# Editing a nanobody against a Rap1a domain protein

The target was a bacterial Rap1a immunity protein domain-containing protein.

Target sequence: MLITRTYLAVATFLAISMVGTVQASLTTGNDLMQHCISAPDSFCAGYIGGVIDTSHAMFCFPPDATKRQIINITIMYLRDHPEKLDLYAPSLVINAMRAAFPCKDGR

Starting nanobody: DVQLQESGGGLVQAGGSLRLSCAASGSIDSLFIMGWWRQAPGKEREFVARITKSGDILLADSVKGRFTISIDSAENTLALQMNRLKPEDTAVYYCFAVDKGMYWGQGTQVTVSS

This is the structural model for those sequences.
């Protein structure tokens, strides 16, 4: 009676855990313009609304200003300044709003 | 879409008066906002005055009591009456309008000599 020891080769499956590197990317004027052209009432409106909510003290809306006007002013600003579209999107929104809706302190 | 043309700039002595006008290509009464920004050489632009379609007026603190903004519907023009002018008022004055977007005129020079 020959007892043959068979070595069980443990096949180590190399499970490559993709630890996904989340590359933090800032929203640029190009990114915002692309969203605003394709779907102005979704991401575009929410993004602009969020910037305005955090920066409200920097501009002065008259009582009858509308969300539609704010979105359209931002879209037109982005279209008219293609040289700025690599810049940070919140600063572009702020600059557009300050030009259209100034405050009495002149800034 | 909206074309704006300023007029009435020039040279004036300190304490004097000047009236700027801005002609609009469409009905001025349909525009949401009209107003004036100014820019002196080497300075950031400065808000001067605006009027809304509903007649709400905002004047910058630096010009309050000296400047008056109005719309002339018959002439289809925006006006800026500038009284008690100071050398600090020397700038290029730009008419602007807000409707669908924001529109600018070419500017008119105002120079106030001491």
């Amino acid at each position: 009676m020959l007892i043959t020891r068979t070595y069980l080769a443990v096949a180590t499956f190399l499970a490559i855990s993709m630890v996904g590197t989340v590359q933090a990317s800032l929203t640029t004027g190009n990114d915002l313009m692309q969203h605003c052209i394709s779907a102005p009432d979704s991401f575009c409106a929410g993004y602009i609304g969020g910037v305005i909510d955090t920066s409200h003290a920097m501009f002065c809306f008259p009582p009858d200003a509308t969300k539609r006007q704010i979105i359209n002013i931002t879209i037109m600003y982005l279209r008219d300044h293609p040289e700025k579209l690599d810049l940070y999107a919140p600063s572009l929104v702020i600059n557009a709003m300050r030009a259209a809706f100034p405050c009495k302190d002149g800034r | 879409d909206v074309q704006l043309q300023e007029s009435g700039g020039g040279l004036v002595q300190a304490g004097g008066s000047l009236r700027l006008s801005c002609a609009a290509s469409g009905s001025i009464d349909s525009l949401f906002i009209m107003g004036w920004w100014r820019q002196a050489p080497g300075k950031e632009r400065e808000f001067v005055a605006r009027i809304t379609k509903s007649g709400d007026i905002l004047l910058a603190d630096s010009v309050k009591g000296r400047f008056t903004i109005s719309i002339d519907s018959a002439e289809n023009t925006l006006a800026l009456q500038m009284n008690r002018l100071k050398p600090e008022d020397t700038a290029v004055y730009y008419c602007f309008a807000v409707d669908k977007g924001m529109y600018w005129g070419q500017g008119t020079q105002v120079t106030v000599s001491s």

All structures and outcomes here were predicted by computation, and none was verified by measurement.

## CDR3 and the target's helices

The first candidate carried L59T/M102I, with residues numbered sequentially along each chain. The binder's Leu59 only grazed target Lys104, while its Met102 rested on target Ala99 and Ala100. With these edits, predicted affinity went up, and the candidate became the running best.

Thr59 remained peripheral, but Ile102 kept both target alanines and added Ile73 and Ala96. Its branched side chain may have fitted this nonpolar surface better, although neither edit was tried alone. Among other shifts, binder Ser54 gained a hydrogen bond to target Asp64, and binder Trp37 lost one to the backbone of target Ala99.

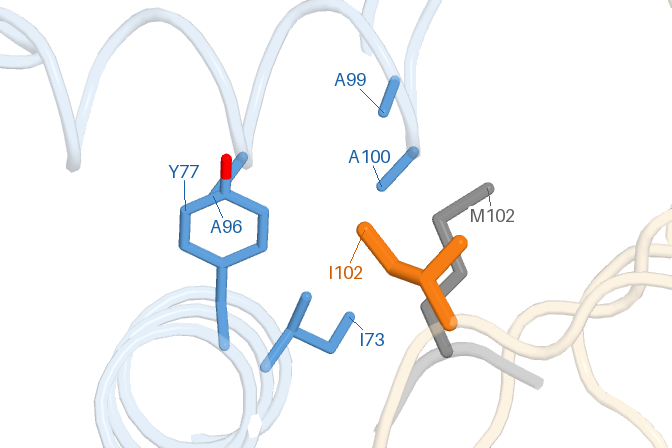
M102I, with the old side chain gray, the new one orange, and target Ile73, Tyr77, Ala96, Ala99 and Ala100 blue. Here and below, any dashes link polar atoms that lie close in one sampled model; the text follows the consensus of the predictions, so the two can differ.

Next came T59Q/V98R. Binder Thr59 brushed target Lys104, and binder Val98 sat against target Ile73 and Ala100. Once this variant was considered, binding was expected to fall far below the running best. No reliable pose emerged, but a long, charged arginine was probably ill suited to that nonpolar patch.

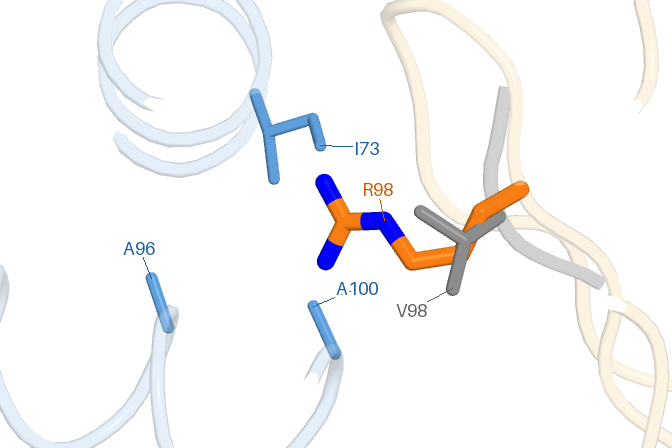
V98R laid onto the earlier pose, beside target Ile73, Ala96 and Ala100.

D29N/I102P changed binder Asp29, which had no lasting contact, and Ile102, which covered target Ile73, Ala96, Ala99 and Ala100. Swapped into the running best, the pair was predicted to impair binding severely. The binder could not be placed with confidence. Proline may have both sacrificed packing and distorted the CDR3 backbone.

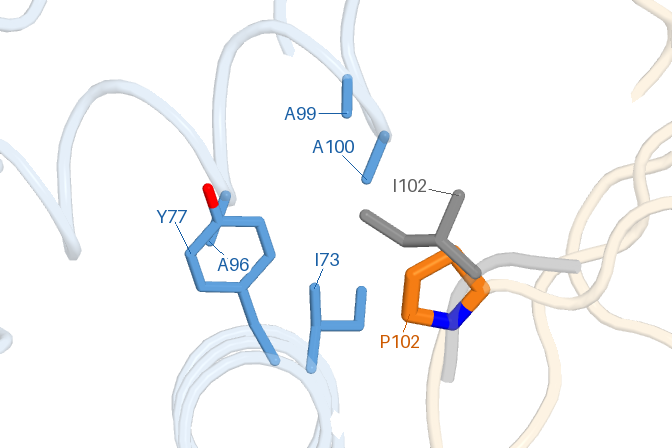
I102P among target Ile73, Tyr77, Ala96, Ala99 and Ala100.

L58F/F96E replaced binder Leu58, lying against target Cys103 and Lys104, and binder Phe96, just reaching target Ala99 and Ala100. With both edits, the modelled complex was far less stable. Its geometry was uncertain, so I could only suspect that the new ring crowded the target's loop or that glutamate brought charge into nonpolar surroundings.

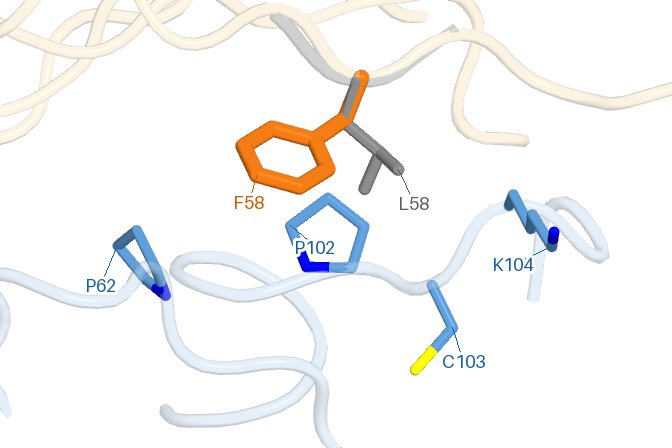
L58F laid onto the earlier pose, near target Pro62, Pro102, Cys103 and Lys104.

## CDR1 and the target's Pro62 loop

That brought us to F32V/T59D. Binder Phe32 spread across target Pro62, Asp64, Ala65, Gln69 and Phe101, whereas binder Thr59 hardly met target Lys104. The affinity prediction was sharply down, and there was no trustworthy pose. Valine was probably too small to replace the ring, and any attraction between the new aspartate and that lysine did not rescue the candidate.

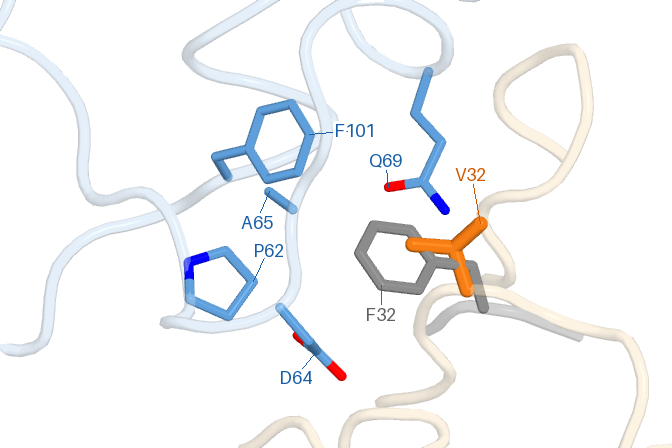
F32V facing target Pro62, Asp64, Ala65, Gln69 and Phe101.

I33P/S54T altered binder Ile33, which leaned on target Phe101, and binder Ser54, the hydrogen-bond partner of target Asp64. For this variant, binding was expected to decrease greatly relative to the running best. The arrangement was unresolved. Proline, lacking a backbone amide hydrogen, might have unsettled CDR1, while threonine's extra methyl might have misdirected the hydroxyl.

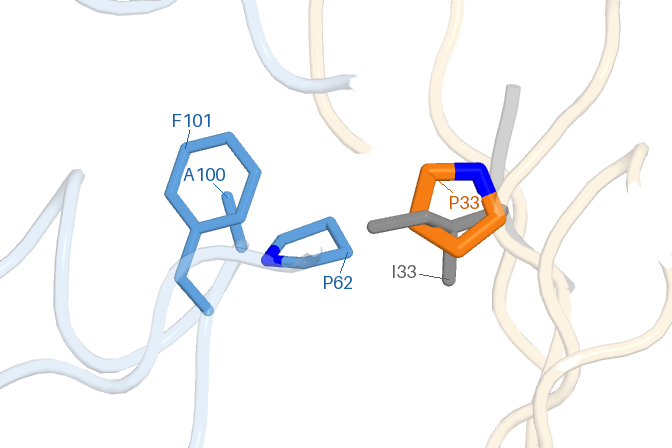
I33P laid onto the earlier pose, with target Pro62, Ala100 and Phe101.

F32Y/L58E added a hydroxyl to the ring on the target's Pro62 loop and replaced the leucine beside target Cys103 and Lys104. Introduced into the running best, these edits greatly weakened predicted binding.

Tyr32 formed a hydrogen bond to the backbone of target Ala65 and kept Gln69 and Phe101, but no longer packed against Pro62 or Asp64. Binder Glu58 retained only target Lys104. Apparently the new polar groups did not repay the lost packing.

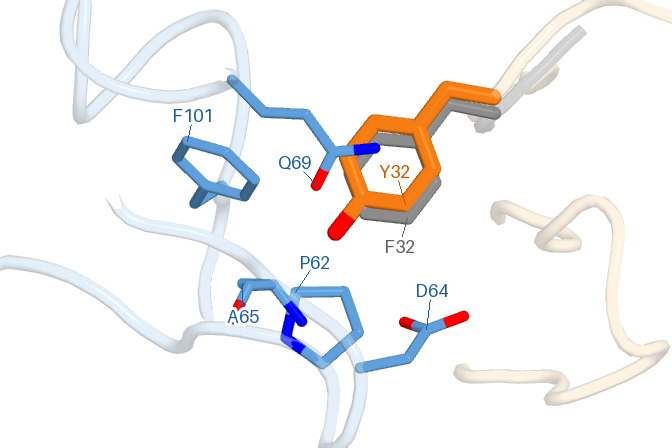
F32Y beside target Pro62, Asp64, Ala65, Gln69 and Phe101.

F32Y/I102M paired the same ring edit with a return to methionine where isoleucine met target Ile73 and the nearby alanines. Assuming the binder acquired both, the complex was predicted to be much less stable. Tyr32 held only target Gln69 and Phe101, while binder Met102 reached target Tyr77 but gave up Ile73 and Ala96. Either loss of packing could have mattered.

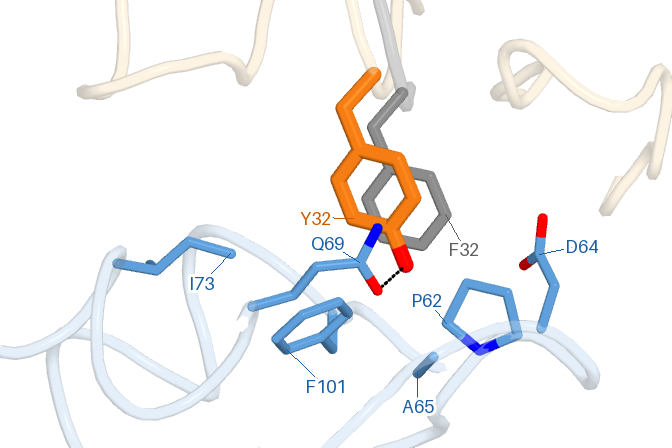
F32Y with target Pro62, Asp64, Ala65, Gln69, Ile73 and Phe101.

F32Y/V98I enlarged both the ring on the target's Pro62 loop and the valine against target Ile73 and Ala100. Computed affinity dropped steeply. No dependable pose showed why, though these sites may have had little room for even small additions.

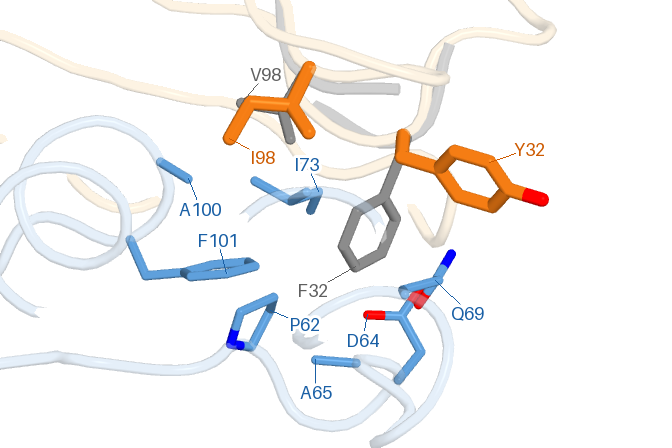
F32Y/V98I laid onto the earlier pose, with target residues including Pro62, Gln69, Ile73, Ala100 and Phe101.

F32G/I102V removed the ring from that loop and shortened the isoleucine touching target Ile73, Ala96, Ala99 and Ala100. Once both edits were in, binding was expected to be far weaker than for the running best. The binder's position was uncertain. Both edits removed nonpolar surface, and glycine may also have loosened CDR1.

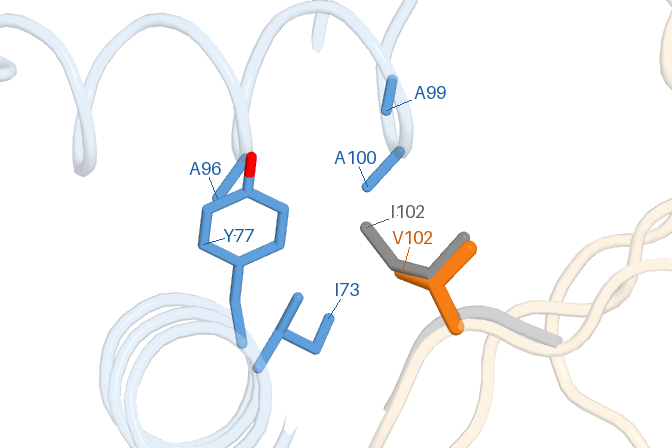
I102V laid onto the earlier pose, near target Ile73, Tyr77, Ala96, Ala99 and Ala100.

## The base of CDR3

F96W/D99Q involved light contacts: binder Phe96 skimmed target Ala99 and Ala100, and binder Asp99 skimmed target Ile73. Swapped into the running best, the pair boosted predicted binding, and both edits were carried forward.

Trp96 settled against target Ala100 and Pro102 and made a hydrogen bond to the backbone of target Ala99. Tryptophan offered a broader ring and an NH donor that phenylalanine lacked, a plausible source of the gain. Binder Gln99 still scarcely reached target Ile73, but removing a charge there could also have helped.

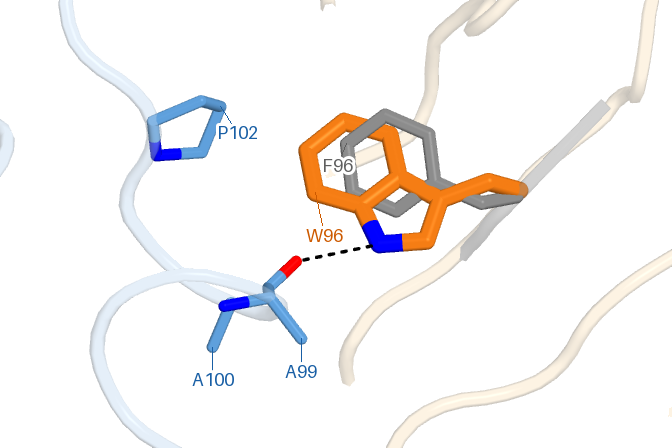
F96W beside target Ala99, Ala100 and Pro102.

From this new running best, F32K/W96F replaced the ring spanning target Pro62 and Phe101 and the tryptophan bonded to target Ala99. With these edits aboard, the complex was expected to be far less stable. No convincing pose appeared. Flexible, charged lysine was probably a poor substitute for a flat ring, and phenylalanine could not supply tryptophan's hydrogen bond.

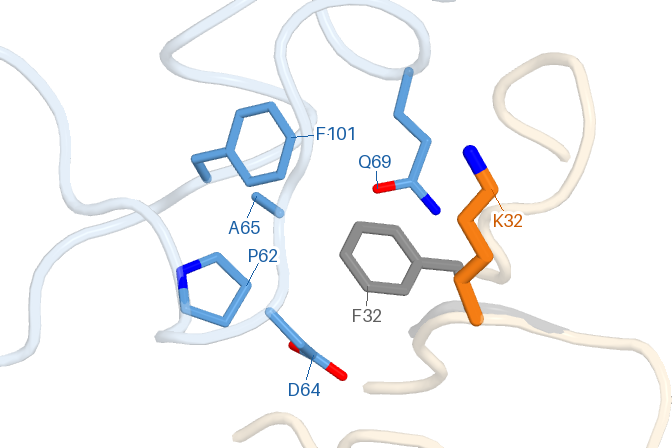
F32K laid onto the earlier pose, facing target Pro62, Asp64, Ala65, Gln69 and Phe101.

W96F/I102M restored starting residues in place of binder Trp96, on target Ala99, Ala100 and Pro102, and binder Ile102, on the patch around target Ile73 and Ala96. Predicted affinity went down heavily.

Phe96 made only glancing contact, and Met102 kept just target Ala99 and Ala100. Elsewhere, binder Asp61 lost its salt bridge to target Lys104, and binder Lys64 came near that like charge. Thinner packing and poorer electrostatics may both have contributed.

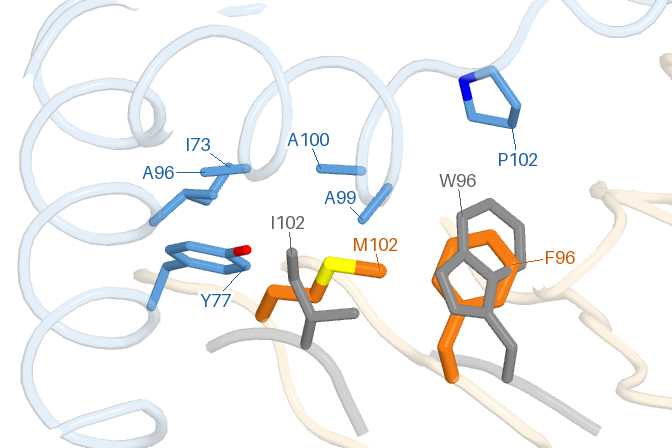
W96F/I102M with target Ile73, Tyr77, Ala96, Ala99, Ala100 and Pro102.

W96F/V98I exchanged the same tryptophan along with the valine on target Ile73 and Ala100. For this variant, binding was expected to decline steeply from the running best. Ile98 gained no new partners, and Phe96 lacked the hydrogen bond. Binder Ile102 also left target Ala96, and the salt bridge from binder Asp61 disappeared again. This fitted a useful role for tryptophan without isolating it.

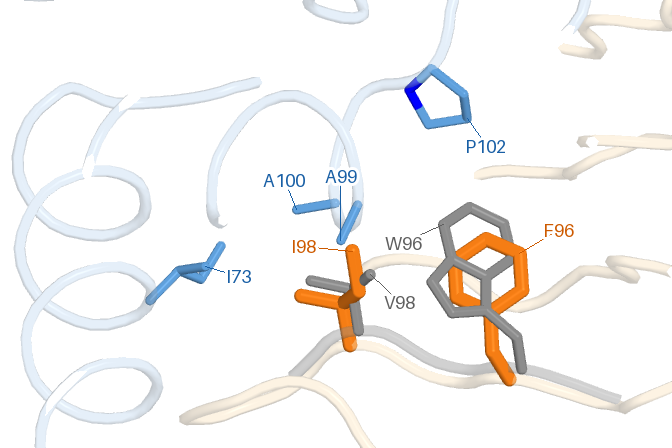
W96F/V98I near target Ile73, Ala99, Ala100 and Pro102.

## CDR2 and its neighbors

I33Y/D56L changed binder Ile33, against target Phe101, and binder Asp56, against target Pro63. Placed in the running best, the edits were predicted to impair binding greatly.

Yet Tyr33 kept target Phe101, added Pro62 and formed a hydrogen bond to the backbone of Ala100, while binder Leu56 still met target Pro63. Binder Asp61 lost its salt bridge, but the contacts did not readily explain so large a drop.

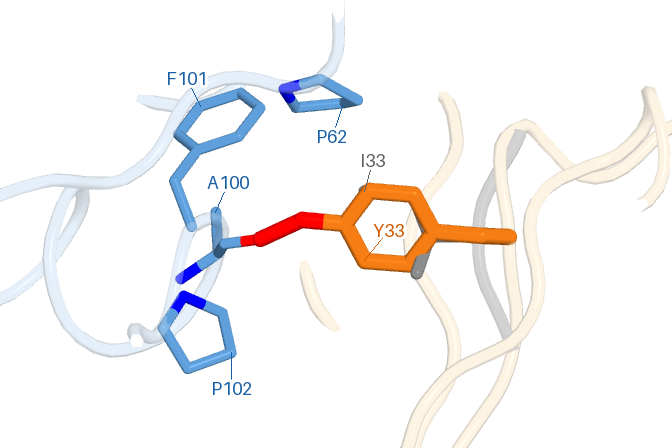
I33Y among target Pro62, Ala100, Phe101 and Pro102.

T52Y/G101L enlarged binder Thr52, resting on target Pro62, and binder Gly101, just within reach of target Met76. Assuming the binder took on both, the modelled complex was far less stable. No pose could be trusted. Tyrosine may have crowded the target's loop, or leucine may have disfavored a CDR3 turn that glycine allowed.

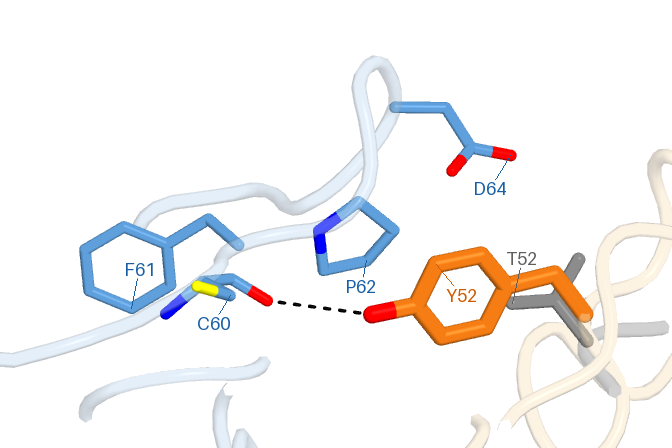
T52Y beside target Cys60, Phe61, Pro62 and Asp64.

## The whole interface

The overall best carried L59T/F96W/D99Q/M102I. It had a confidently modelled interface and was predicted to bind far better than the starting nanobody.

Final sequence: DVQLQESGGGLVQAGGSLRLSCAASGSIDSLFIMGWWRQAPGKEREFVARITKSGDILTADSVKGRFTISIDSAENTLALQMNRLKPEDTAVYYCWAVQKGIYWGQGTQVTVSS

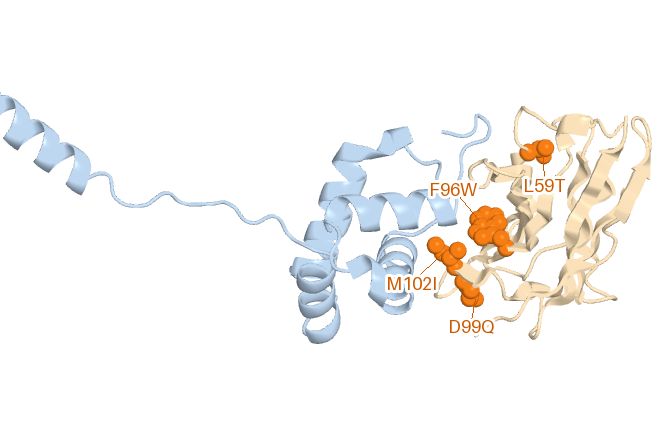
The whole final complex, with the target pale blue, the binder pale orange and the side chains changed from the start as orange spheres.

So what did this target want? Against its helical patch of Ile73, Ala96, Ala99 and Ala100, the predictions favored the binder's compact, branched Val98 and Ile102, together with Trp96 and its hydrogen bond to the target backbone. Across target Pro62 and Phe101, they favored the plain aromatic ring of binder Phe32, with Ile33 alongside.

Around that core, the favored binder kept Trp37, Phe47 and Leu58 as hydrophobic contacts along the target's stretch from Ala99 to Lys104. It also kept small polar Thr52, Ser54 and Asp56 by the target's Pro62 loop, and acidic Asp61 opposite target Lys104.

The predictions disfavored candidates that replaced binder Phe32, put proline at position 33 or 102, placed charge at 96 or 98, or added bulk at 33, 52, 58, 98 or 101. Because edits always came in pairs, each preference remained an inference, and a new hydrogen bond was never a guarantee of better predicted binding.